User: The target is RimM, a ribosome maturation factor, and the binder is a nanobody.
Target sequence: MEKDMEKLRLGKVTAAVGLKGELRVYPYTDYKEKFEEIDYVLIDERRFPIEKVRYMKDMAVLKLSGIDDRTGAEGYKGKELFIFRKDAPPLPEDTYYVKYLIGLDVLDEEGKRVGRLKEVMLYEAHDIYMIEPDDGEKPFPVPAVEEFIKEVDLEKKVIIVRLIEGLREL
Starting nanobody: EVQLVESGGGLVQPGGSLRLSCAASGGTLGTYLMGWFRQAPGKEREFVAAIMSVIGRTAYADSVKGRFTISADNSKNTAYLQMNSLKPEDTAVYYCAKYTSDNGYDWGQGTLVTVSS
Where does the nanobody sit?

Advisor: On strands, loops and a short helix toward the target's C-terminus. Nonpolar target residues such as I128, P141, P143, F148, I164 and L170 lie among charged ones such as E147, K150, R162 and E169. Numbering is sequential along each chain, with no antibody scheme. All structures and outcomes here are computed, not measured.

User: How does Y99R, in CDR3, alter recognition of the target?

Advisor: Predicted recognition worsens sharply. Y99 lies against the target's E147, F148 and I164 and hydrogen-bonds to the E147 backbone. With arginine, no reliable pose emerges, perhaps because its charge suits this largely nonpolar spot poorly.

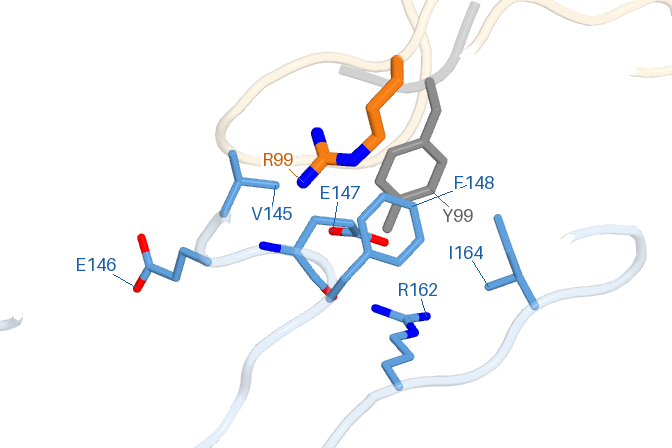
Y99R near target E147, F148 and I164, with the old side chain gray, the new one orange and target residues blue. These views use one predicted model apiece and draw its polar contacts as dashes; the description keeps to bonds found in a majority of the models.

User: If we introduce T31E+M52S, should the binder improve?

Advisor: No, expect a steep decline, with no dependable pose. In CDR1, T31 touches target A125, while M52 in CDR2 covers P141, P143 and L170. Serine probably leaves that hydrophobic patch bare, but the new glutamate may share the blame.

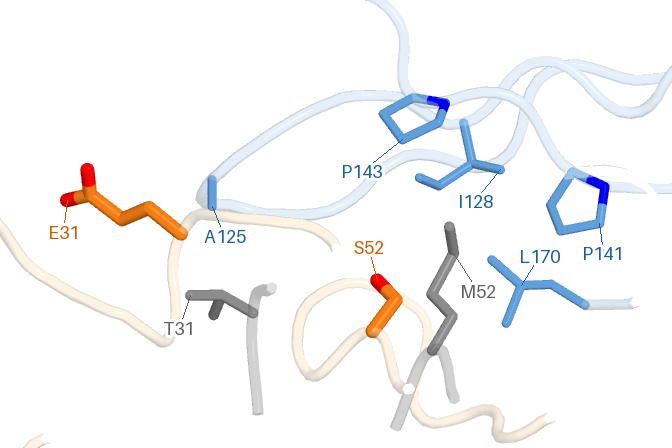
T31E+M52S beside target A125, P141, P143 and L170.

User: Could Y99P give a tighter hold?

Advisor: Yes, the predicted hold is tighter. Proline keeps only tyrosine's contact with target F148, and binder Y105 leaves I164. However, the binder's T100 backbone now bonds to R162, S101 reaches E146 and A59 meets G166. The compact, rigid ring may settle CDR3 against the target. This becomes the baseline.

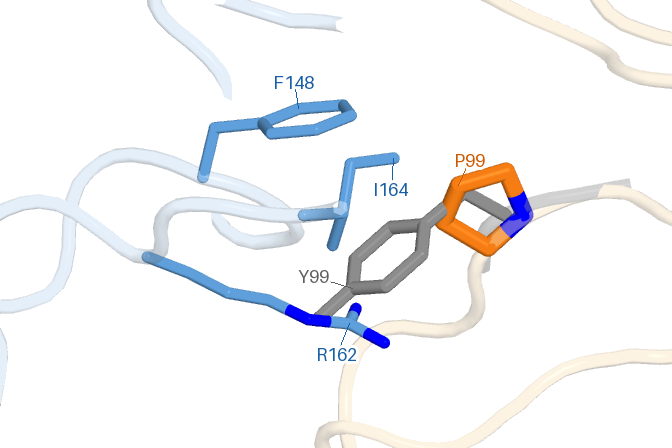
Y99P near target F148, R162 and I164, with the old binder laid onto the new pose.

User: What does V54R+S101H do to recognition?

Advisor: It worsens in the prediction. In CDR2, V54 touches target Y123 and H126, whereas arginine keeps only Y123, and binder T31 loses its backbone bond to H126. Histidine in CDR3 retains serine's contacts with E146, E147 and K150. The losses around H126 may matter, though neither swap is tested alone.

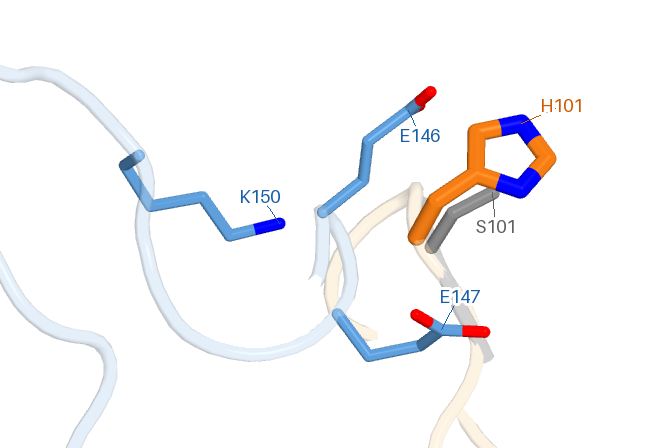
S101H beside target E146, E147 and K150.

User: Should we expect N103G to help?

Advisor: No, expect no meaningful change. In CDR3, N103 hydrogen-bonds to target E109 and K150 and rests on R162. Glycine keeps just the backbone bond to R162, which suggests the side-chain bonds add little.

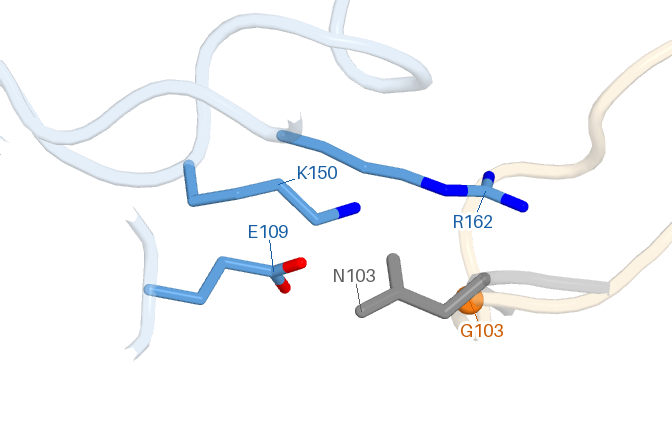
N103G near target E109, K150 and R162.

User: Could Y32E+T100N tighten the hold?

Advisor: No, the modelled hold stays similar. Y32 in CDR1 touches target H126 and V145. Glutamate trades V145 for P143 and gains a backbone bond to H126, but brings its negative charge near E147, so the effects may cancel. N100 preserves threonine's backbone bond to R162.

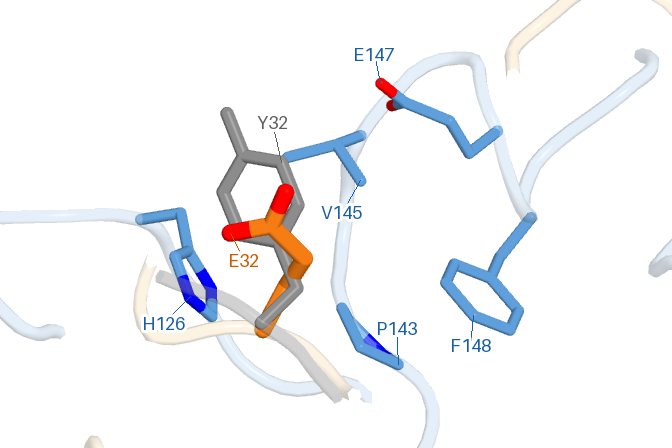
Y32E among target H126, P143, V145 and E147.

User: How does G104P affect recognition?

Advisor: Predicted recognition worsens. G104 in CDR3 bonds through its backbone to target R162, while proline only grazes R162 and I164. Neighbouring binder N103 also loses its bonds to E109 and K150. Proline lacks an amide hydrogen and restricts the backbone, and either could disturb the pairing with R162.

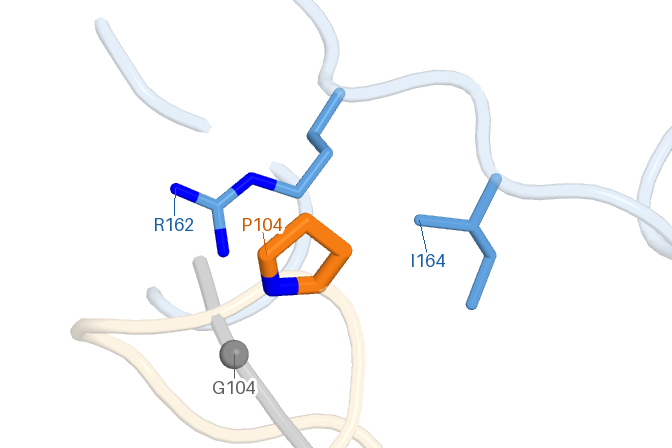
G104P beside target R162 and I164.

User: Would L33I+V54L improve the binder?

Advisor: Yes, improvement is expected. In CDR1, isoleucine keeps leucine's contacts with target F148, I164 and L170 and adds P143. L54 extends valine's reach from Y123 and H126 to A125 and I128. Fuller nonpolar packing is a plausible cause, though the credit belongs to the pair. Both join the baseline.

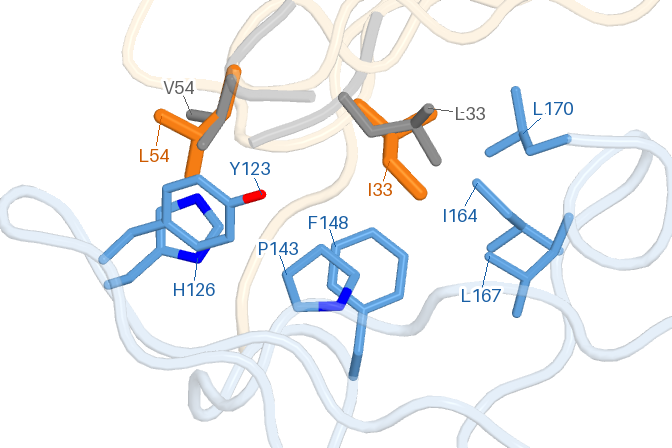
L33I+V54L against target Y123, H126, P143, F148, I164 and L170.

User: Could A59I+S101A strengthen the hold?

Advisor: No, a much looser hold is predicted. In CDR2, isoleucine touches target G166, E169 and L170 just as A59 does, and A101 keeps serine's contacts with E146 and K150. Elsewhere, binder I33 loses L170 and I55 loses I128. Extra bulk at 59 may wedge the surfaces apart, but S101A could also contribute.

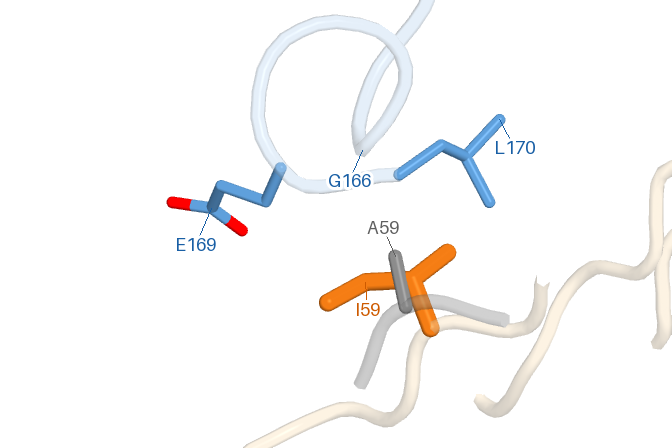
A59I against target G166, E169 and L170.

User: How does recognition respond to I33Q+R57N?

Advisor: It is predicted to worsen greatly, leaving no credible pose. I33 sits among target P143, F148, I164 and L170, an unpromising place for polar glutamine. R57 in CDR2 lies along P141 and L170 and bonds to the L170 backbone, which the shorter asparagine may not reach. Either swap could be responsible.

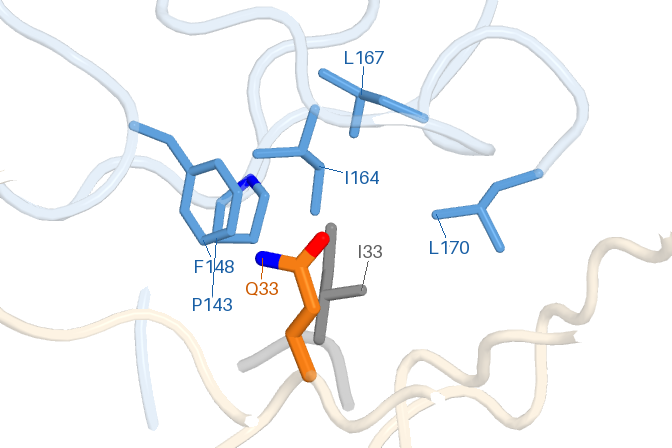
I33Q near target P143, F148, I164 and L170, with the variant laid onto the earlier design's pose.

User: If we introduce N103D, should we expect a gain?

Advisor: No, expect about the same result. Aspartate replaces asparagine's hydrogen bonds with a salt bridge to target K150 and a like-charge approach to E109. These may offset each other, while the backbone bond to R162 persists.

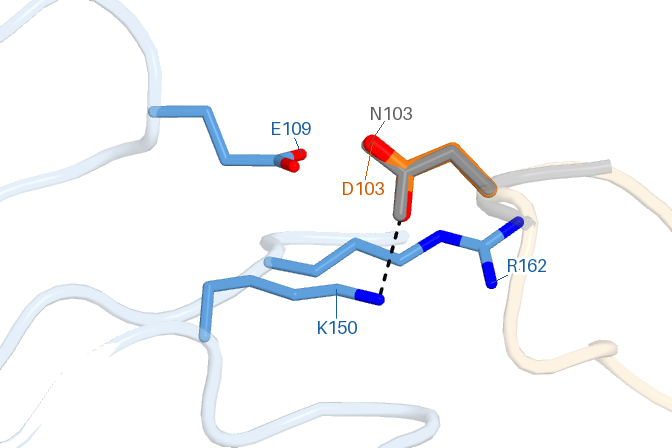
N103D with target E109, K150 and R162.

User: Could Y32G make the hold tighter?

Advisor: Yes, a tighter hold is predicted. In the current baseline, Y32 touches target V145 and E147. Glycine gives up both and forms a backbone bond to H126. E32 makes that bond too without an overall gain, so shedding bulk without adding charge may be what helps. G32 enters the baseline.

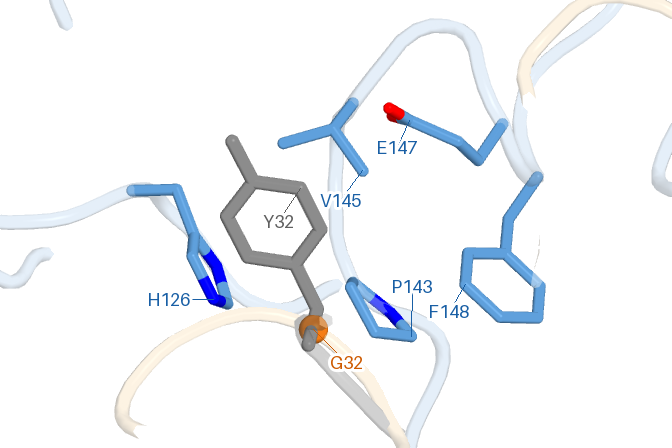
Y32G near target H126, V145 and E147.

User: How does I33P change recognition?

Advisor: Computed recognition is far worse. Proline retains isoleucine's contacts with target P143 and F148 but loses I164 and L170, and the bond from binder G32 to H126 disappears. It probably both underfills the hydrophobic patch and distorts CDR1.

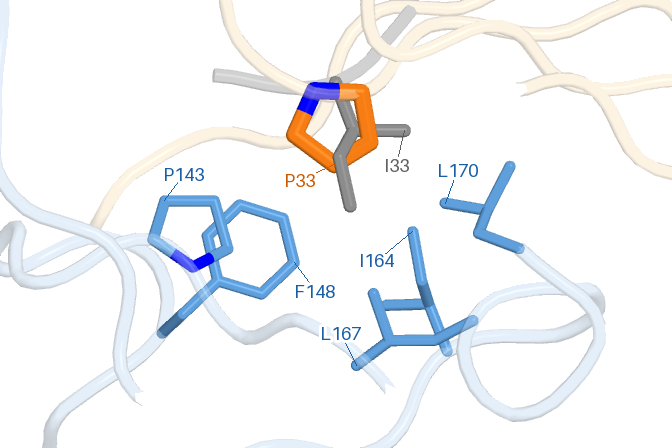
I33P beside target P143, F148, I164 and L170.

User: Should P99L improve the binder?

Advisor: No, expect a large decline. Leucine adds target I164 to proline's contact with F148, but binder I33 loses I164, T100 loses its backbone bond to R162, and S101 leaves E146. As with tyrosine, a larger side chain seems to come at the expense of the loop's fit.

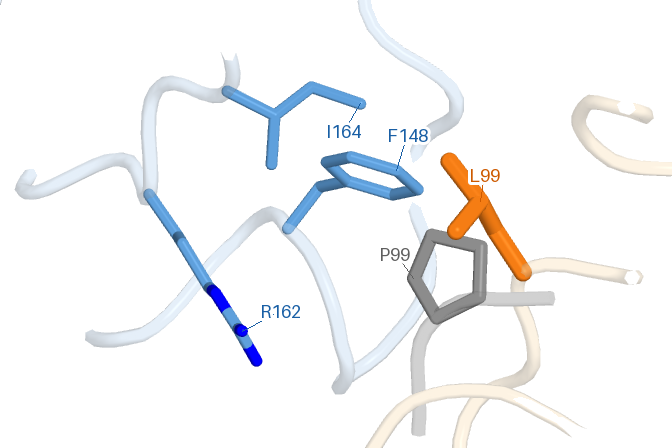
P99L near target F148, R162 and I164.

User: Could N103W firm up the hold?

Advisor: No, the modelled hold is looser. Tryptophan keeps the backbone bond to target R162 but presses against E109 and K150 without asparagine's hydrogen bonds. Since glycine does without those bonds, the likelier problem is a bulky ring covering charged groups.

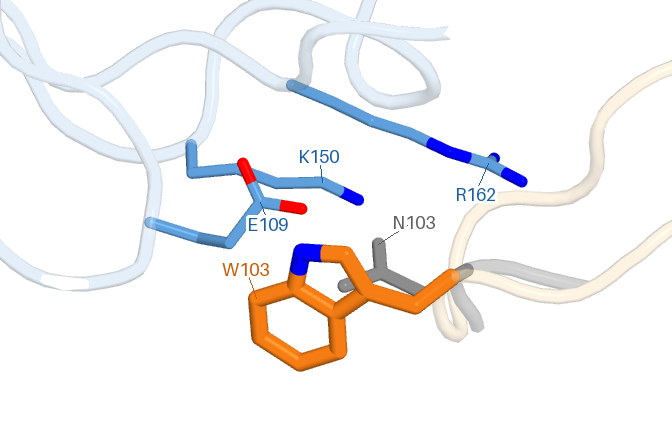
N103W against target E109, K150 and R162.

User: How does L54I alter recognition?

Advisor: Predicted recognition is essentially unchanged, so L54 stays. Isoleucine keeps target Y123 and H126 and loses A125 and I128, suggesting that leucine's extra reach matters little.

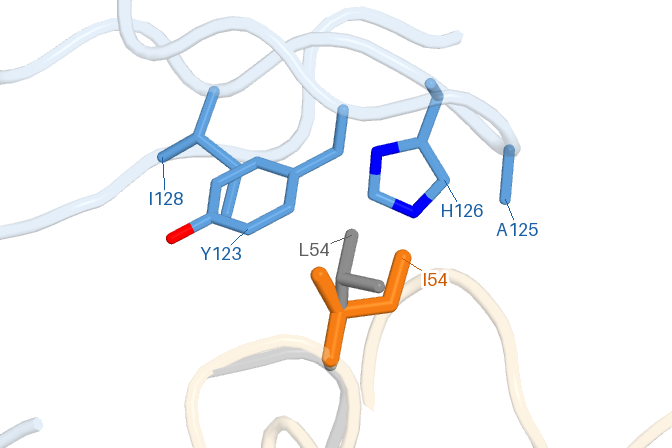
L54I beside target Y123, A125, H126 and I128.

User: Would you expect A59D to improve things?

Advisor: No, expect a severe decline, with no trustworthy pose. A59 fits against target G166, E169 and L170. Aspartate would put more bulk there and a negative charge beside E169, and both probably hurt.

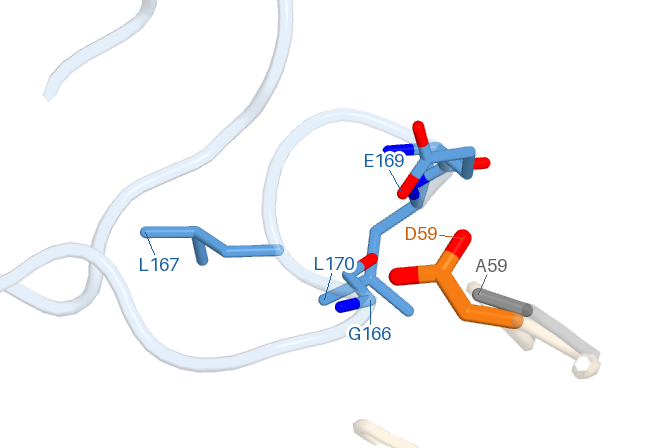
A59D near target G166, E169 and L170, with the variant laid onto the earlier design's pose.

User: Which design comes out best overall?

Advisor: The one carrying Y32G+L33I+V54L+Y99P. It is predicted to be far better than the start, with a confidently modelled interface.
Its sequence: EVQLVESGGGLVQPGGSLRLSCAASGGTLGTGIMGWFRQAPGKEREFVAAIMSLIGRTAYADSVKGRFTISADNSKNTAYLQMNSLKPEDTAVYYCAKPTSDNGYDWGQGTLVTVSS

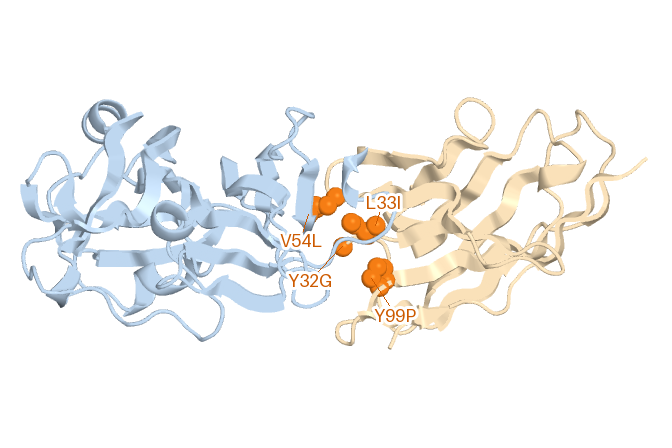
The whole final complex, with the target pale blue, the binder pale orange and side chains that differ from the start as orange spheres.

User: So what does this target want from a binder?

Advisor: The predictions favor a nonpolar core. Binder I33 and M52 cover target P141, P143, F148, I164 and L170, while I55 and leucine or isoleucine at 54 meet the Y123 region. R57 bonds to the L170 backbone, though its value, like that of M52, is never isolated.

Around that core, they favor compact residues: glycine at 32 beside target H126, alanine at 59 beside E169, and proline at 99 against F148. CDR3 appears to rely on backbone bonds to R162 from binder positions 100, 103 and 104, with glycine preferred at 104 and asparagine, aspartate or glycine acceptable at 103.

They argue against proline at 33 or 104, larger residues at 99, aspartate at 59 and tryptophan at 103. Less certainly, since these swaps come in pairs, they also discourage isoleucine at 59 and polar replacements in the core.